The target was an ERCC4 domain-containing protein from bacteria.

Target sequence: MVNDKIIACICEGSAESAIVNKLMDEGKLVFSRDDLLDNEVIRCRSAGKFQEKYLGKGFTKKITVYRILDSRREDFKLNKAYKSKIDVINIITAPEIEMLVIINEGKYLQYSKVKSKTKPSEFCKNTLKFSKVKSTEFITDYFSNVDDLINAIFEYKRLSNIPSGEKCLADLLVKKEG

Starting minibinder sequence: GLEERARELRAIILALSPILDRLDAEEDRLIENGEDGDPTDEEFRAVLKVYNAVYEEWGDVVARI

Structure prediction before any mutation:
Amino acid sequence: MVNDKIIACICEGSAESAIVNKLMDEGKLVFSRDDLLDNEVIRCRSAGKFQEKYLGKGFTKKITVYRILDSRREDFKLNKAYKSKIDVINIITAPEIEMLVIINEGKYLQYSKVKSKTKPSEFCKNTLKFSKVKSTEFITDYFSNVDDLINAIFEYKRLSNIPSGEKCLADLLVKKEG
Amino acid sequence: GLEERARELRAIILALSPILDRLDAEEDRLIENGEDGDPTDEEFRAVLKVYNAVYEEWGDVVARI
């Protein structure tokens, strides 16, 4: 039992939260809802707001923070009082988490031809006609079959030029035993 | 002094926090309705940049008290 360790999973938006909740509630992540601070996936884009809302005075437990974000450049600057107790791990979904939808539709190569001019979410809305692609409702329904979601996550890792040392959603998936 | 500066920065942090919350909620509403949330996200990120700078200075000032 990991008695001194809590997980905080921070998502930038609704689509990220929906995907993490789906994977977690299906038992597919390396952590469970019971491991989470306040038993929730946290929507927060600022270290300051995170510290204000979730890190009160007298906080003594160690926290591993997984940040699900689409930018490699965003700092998560914690006050000095928290640095020794908090380990931050960035899980990058660049360019946007909607790449998972594009991949699941079999449109990775088609998107690649326009990627310099079009964001994944714009492609989903305008070409694939998924007008609510960023919404929790859309994502939950679209990836109702968790196996499709898991396959898309592995294909993202395979198809993307992920820099050395960078982590993606596949790195959060529970490994099969042996 | 430092204590007065800390109070000034704290007041700004507290004023900006609900603005960030409102912009997040508005972006969510637009997204759930299938509308374009990008302009709201842009506004959010602009306010967030100010919030982060003020929050960092506040932390530095408090540490020197």

All structures and binding outcomes described here were predicted by computation, and none was measured.

## Candidate 1: Y55R

In the starting design, the first parent, binder Y55 lay against target G48 and E52 and hydrogen-bonded to E52. Replacing it with arginine was predicted to be harmful. R55 kept the packing and formed a salt bridge with E52, but binder R10 lost its own bridge to that residue. The new charge may simply have displaced an existing partner while sacrificing an aromatic ring.

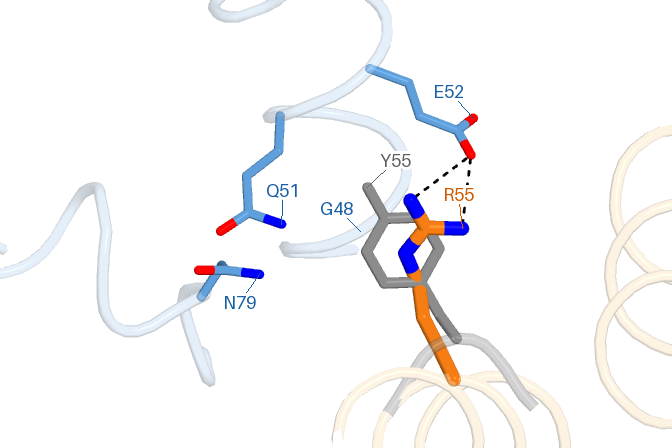
Y55R beside target G48, Q51, E52 and N79, with the old side chain in gray, the new one in orange and target residues in blue. Here and below, any dashes link polar atoms that lie close in one sampled model; some don't hold up in repeat predictions, and the text doesn't count them.

## Candidate 2: D41E+R45D

Binder D41 formed a salt bridge with target R45. The binder's own R45 sat near that same arginine and paired with target E12 and E74. Together, the substitutions were predicted to be harmful. E41 kept its bridge, but D45 lost the pairings with the target's glutamates, which may have outweighed any relief from repulsion.

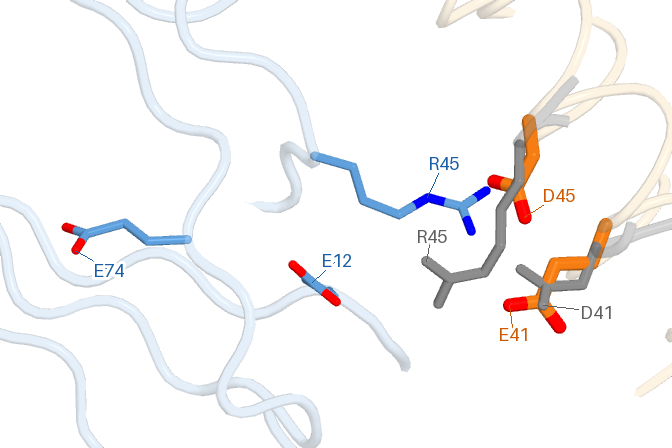
D41E and R45D near target E12, R45 and E74.

## Candidate 3: R45Y+Y55G

This candidate replaced binder R45, the partner of target E12 and E74, and binder Y55, which covered target G48 and E52. The prediction was that the pair would be harmful. Y45 only grazed the target and G55 made no lasting contact. New hydrogen bonds from binder S17 and Y51 apparently could not make up for the missing ring and salt bridges.

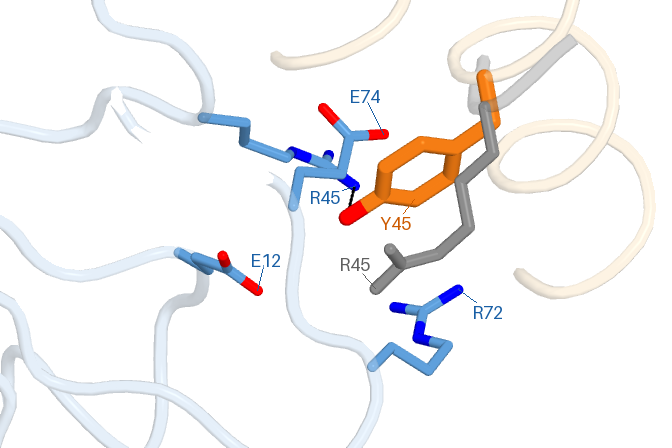
R45Y near target E12, R45, R72 and E74.

## Candidate 4: E27Y+Y55H

Binder E27 formed salt bridges with target R43 and R45, while Y55 rested on target G48 and E52. This combination was predicted to be harmless, and the parent was retained. Y27 hardly reached the target, suggesting that those bridges were dispensable. H55 reproduced the tyrosine's packing and its hydrogen bond to E52.

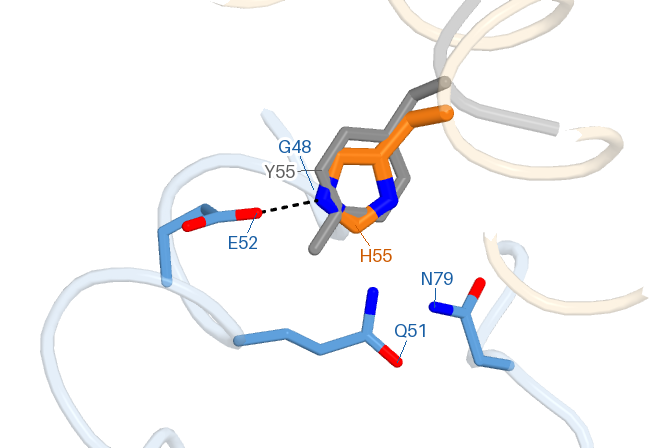
Y55H beside target G48, Q51, E52 and N79.

## Candidate 5: D28E+G59E

Binder D28 hydrogen-bonded to target S14 and paired with R43, whereas G59 only brushed target N79. The two substitutions were predicted to be helpful, and this candidate became the parent. E28 kept the R43 bridge, and binder E32 took over the bond to S14. E59 packed against N79 and hydrogen-bonded to it and to target Q51. These added contacts offered a plausible explanation, although neither substitution was tested alone.

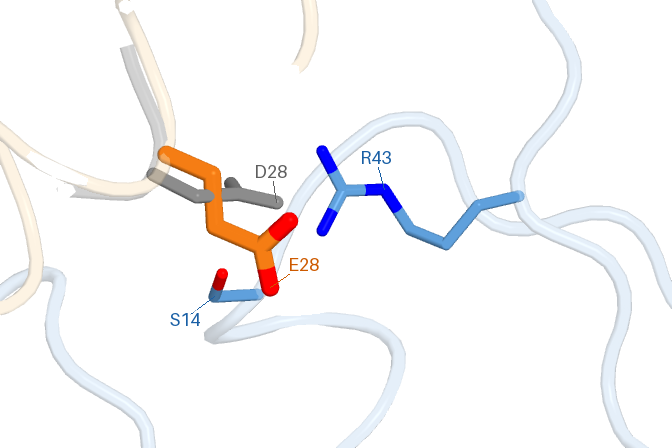
D28E beside target S14 and R43.

## Candidate 6: D41E+E56Q

In the new parent, binder D41 paired with target R45, and E56 had only marginal contact with target K77. Changing both was predicted to be harmful. E41 still formed the bridge and Q56 still skimmed K77, so the contacts did not explain the decline.

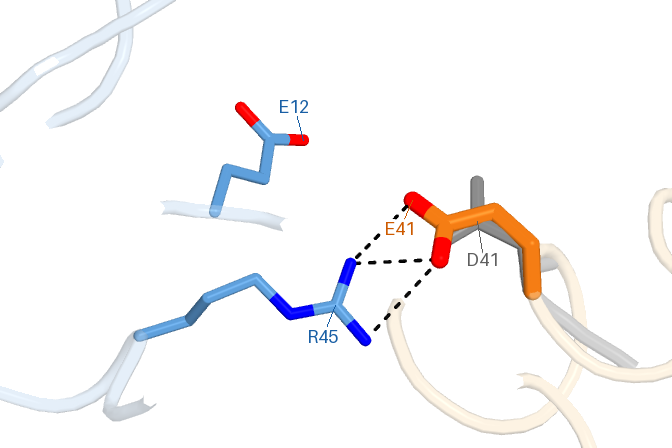
D41E near target E12 and R45.

## Candidate 7: A11K+D24E

Binder A11 had no stable target contact, while D24 formed salt bridges with target R43 and R45. The pair emerged as harmless in the prediction but was not adopted. K11 stayed clear of the target, E24 scarcely met either arginine, and binder E27 lost its bridge to R45. Individual ion pairs in this patch therefore seemed expendable.

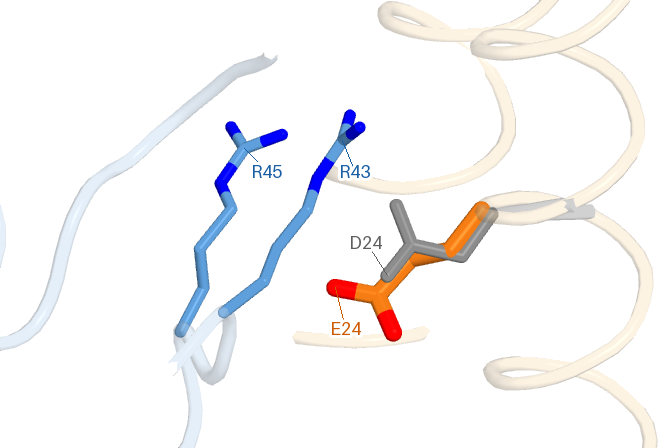
D24E beside target R43 and R45.

## Candidate 8: R45Y+E56A

By this stage binder R45 had no salt bridges and merely sat near the like-charged target R45, while binder E56 grazed target K77. Replacing them was predicted to be harmless, leaving the parent in place. Y45 brushed target E74 and A56 made no stable contact, so probably little had been given up. This tolerance cast suspicion on Y55G in candidate 3 and D41E in candidate 6, without isolating either.

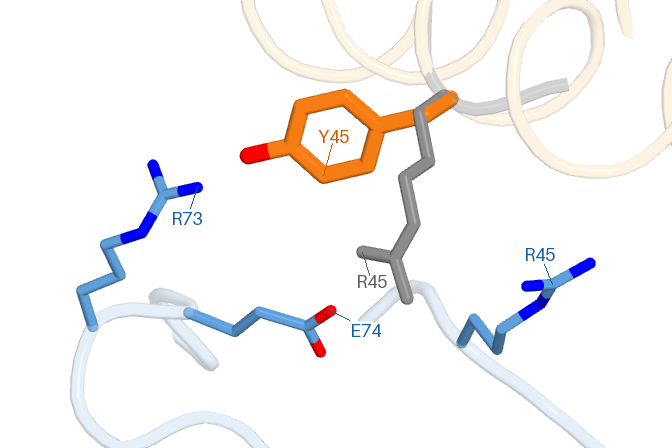
R45Y near target R45, R73 and E74.

## Candidate 9: E28P+Y55H

Binder E28 paired with target R43, and Y55 packed on target G48 and E52. The model predicted these substitutions to be very harmful. P28 touched R43 without a salt bridge, and H55 kept its hydrogen bond to E52 but no longer packed against it. Because Y55H had been tolerated in candidate 4, the likelier cause was the proline, which lacks a backbone amide hydrogen and could have distorted the first helix.

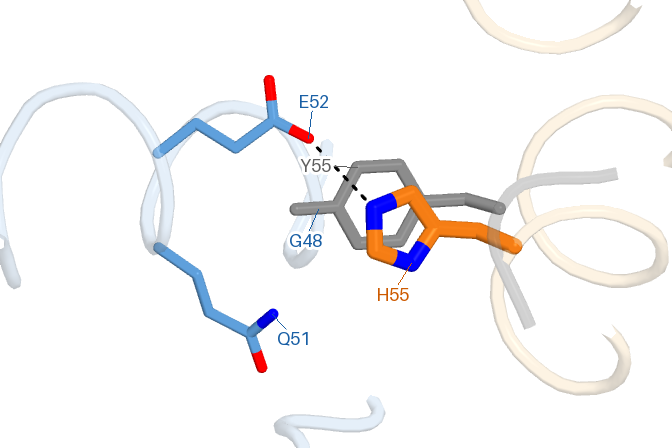
Y55H beside target G48, Q51 and E52.

## Candidate 10: E27Q

Binder E27 formed a salt bridge with target R45 in the parent. Removing its charge was predicted to be harmless, and the parent was kept. Q27 hydrogen-bonded to the same arginine, again suggesting that this position did not need an acid.

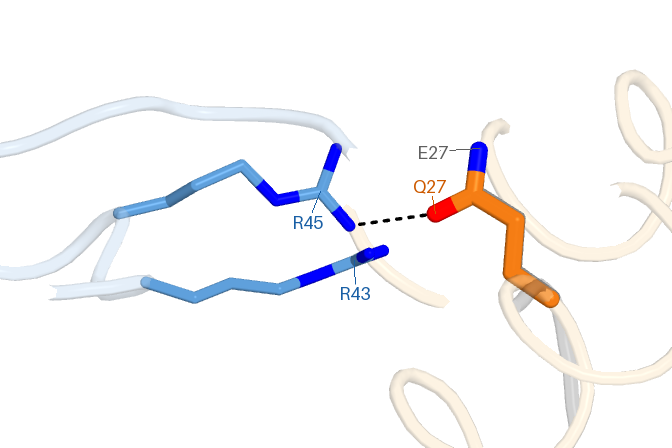
E27Q beside target R43 and R45.

## Candidate 11: Y51H+Y55W

Binder Y51 lay on target G48 and K49, and neighboring Y55 lay on G48 and E52, hydrogen-bonding to the latter. Predicted to be helpful, this pair of substitutions gave the next parent. H51 touched only K49, while W55 spread across G48, K49 and E52 without the hydrogen bond. Binder E56 regained a bridge to target K77, though D24 and E27 lost theirs to target R45. Glycine leaves a helix surface exposed, and the broad indole may have covered it better, with the smaller histidine making room.

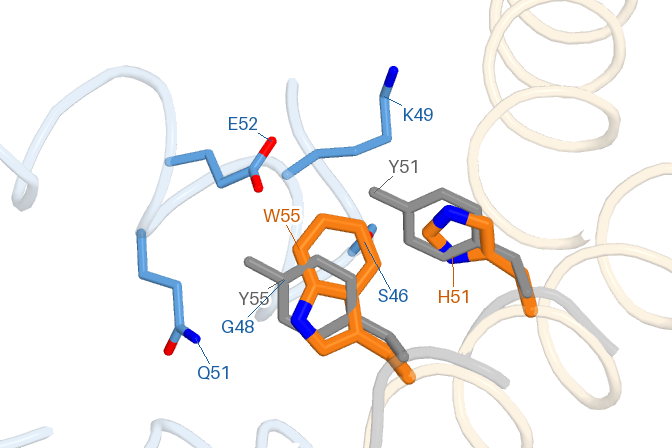
Y51H and Y55W beside target S46, G48, K49, Q51 and E52.

## Candidate 12: E32Q

Binder E32 hydrogen-bonded to target S14 and T136, including the T136 backbone, and packed against S135 and T136. The amide was predicted to be a harmless replacement and was not carried forward. Q32 preserved the hydrogen bonds, which probably mattered more here than charge.

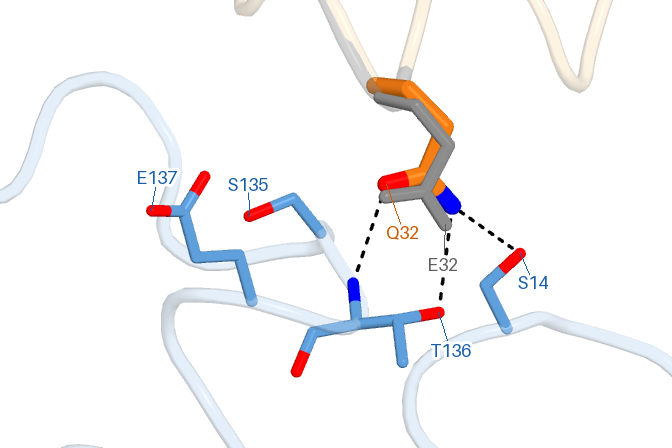
E32Q beside target S14, S135, T136 and E137.

## Candidate 13: W55F

Binder W55 spanned target G48, K49 and E52. A reduction to phenylalanine was predicted to be harmful. F55 still covered G48 and E52 but fell short of K49, and binder E56 lost its bridge to target K77. This single substitution supported the idea that tryptophan's breadth mattered, at least alongside H51.

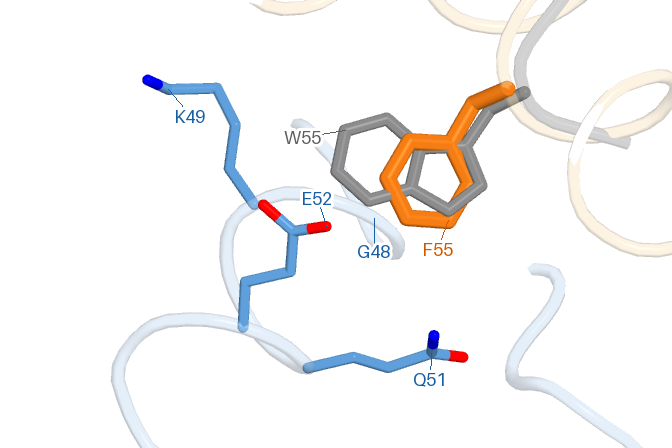
W55F beside target G48, K49, Q51 and E52.

## Candidate 14: E35D

E35, in the binder's connecting loop, made only glancing contact with target K125. Shortening it was predicted to be harmless, and the parent stood. D35 was equally peripheral, which probably explained the indifference.

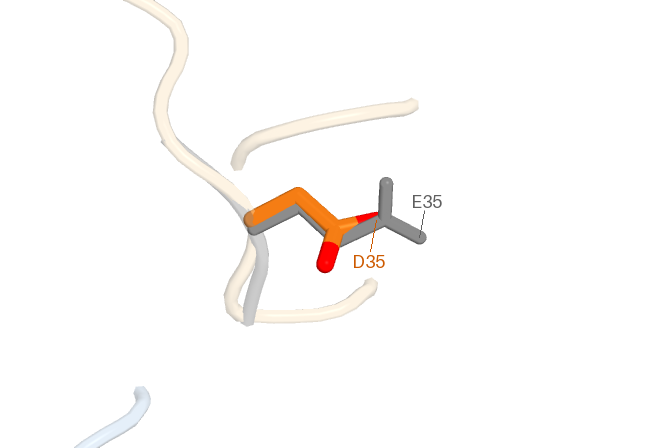
E35D, with no target residue close enough to be drawn.

## Candidate 15: I31V

Binder I31, late in the first helix, packed against target K134. The change to valine was predicted to be helpful and was carried into the parent. V31 packed against the same lysine, so the contacts did not reveal the reason, although a smaller side chain may have fitted more easily against this target loop.

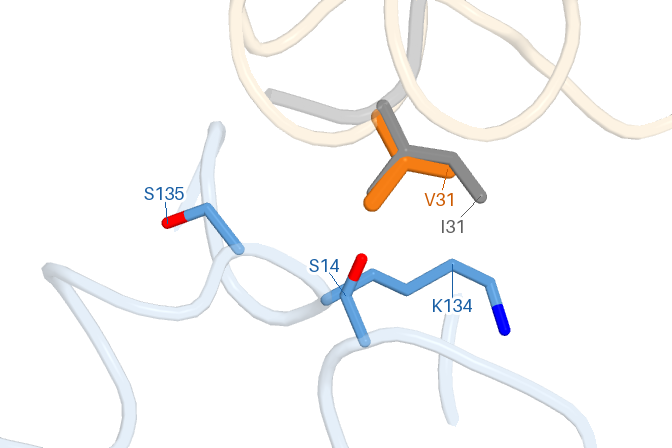
I31V beside target S14, K134 and S135.

## Candidate 16: D36N+L48I

Binder D36, in the loop, had no lasting target contact, whereas L48 rested on target R45 and S46. For this pair the predicted effect was very harmful. N36 remained away from the target and I48 kept the leucine's partners, but binder H51 and W55 lost their packing on target K49, and R10 lost its bridge to target E52. Branching close to the backbone at position 48 may have shifted the helix, though an effect of D36N on the loop could not be excluded.

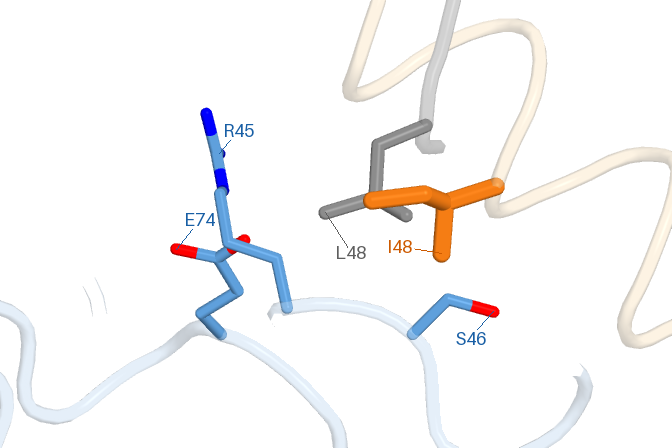
L48I beside target R45, S46 and E74.

## Candidate 17: D38E

Binder D38 paired with target K119 while lying near the like-charged E122. Lengthening it was predicted to be harmless, so the parent was unchanged. E38 kept the bridge but approached target E96 instead, apparently trading one repulsion for another.

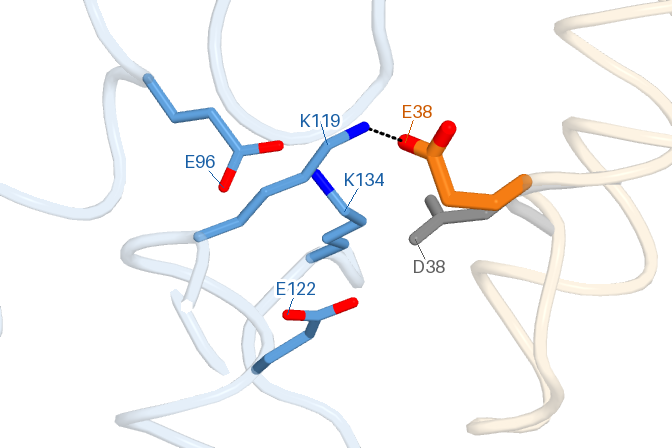
D38E near target E96, K119, E122 and K134.

## Candidate 18: F44Y+L48F

Binder F44 and L48 both packed on target R45, with L48 also touching S46. Enlarging both was predicted to be very harmful. Y44 and F48 kept those contacts, and F48 also reached target E74. The extra bulk may have crowded a snug site, but the contacts alone did not account for the loss or show which substitution caused it.

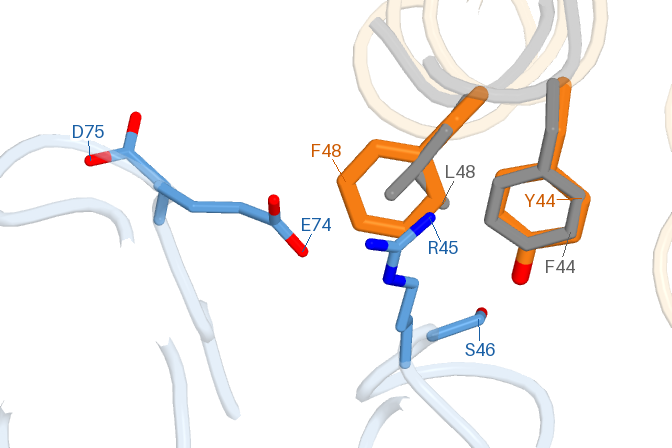
F44Y and L48F beside target R45, S46, E74 and D75.

## The final design

Candidate 15 was the best overall, combining D28E+I31V+Y51H+Y55W+G59E. It was predicted to bind far better than the starting design, and its interface was modelled with confidence.

Final sequence: GLEERARELRAIILALSPILDRLDAEEERLVENGEDGDPTDEEFRAVLKVHNAVWEEWEDVVARI

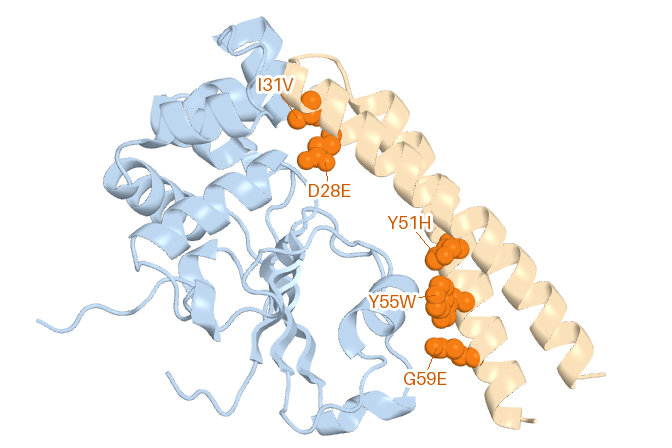
The final complex, with the target in pale blue, the binder in pale orange and side chains that differ from the start as orange spheres.

The predictions favored a binder whose second helix laid a broad aromatic side chain across target G48, K49 and E52, best supplied by W55 alongside H51. They favored keeping F44 and L48 against target R45, and a small hydrophobic V31 against target K134. Polar contacts completed the interface: binder E59 met target Q51 and N79, and either glutamate or glutamine at position 32 served target S14 and T136.

Acidic binder residues complemented the target's basic surface, with D21 facing K49, D24 and E28 facing R43, D38 facing K119, D41 facing R45 and E56 facing K77. Binder R10 paired with target E52. Several such pairs appeared dispensable, and binder positions 27 and 35 tolerated change.

The predictions argued against arginine or phenylalanine at binder position 55. Less certainly, because these were tested only in pairs, they also disfavored glycine at 55, proline at 28, glutamate at 41 and replacement of L48 by isoleucine or phenylalanine.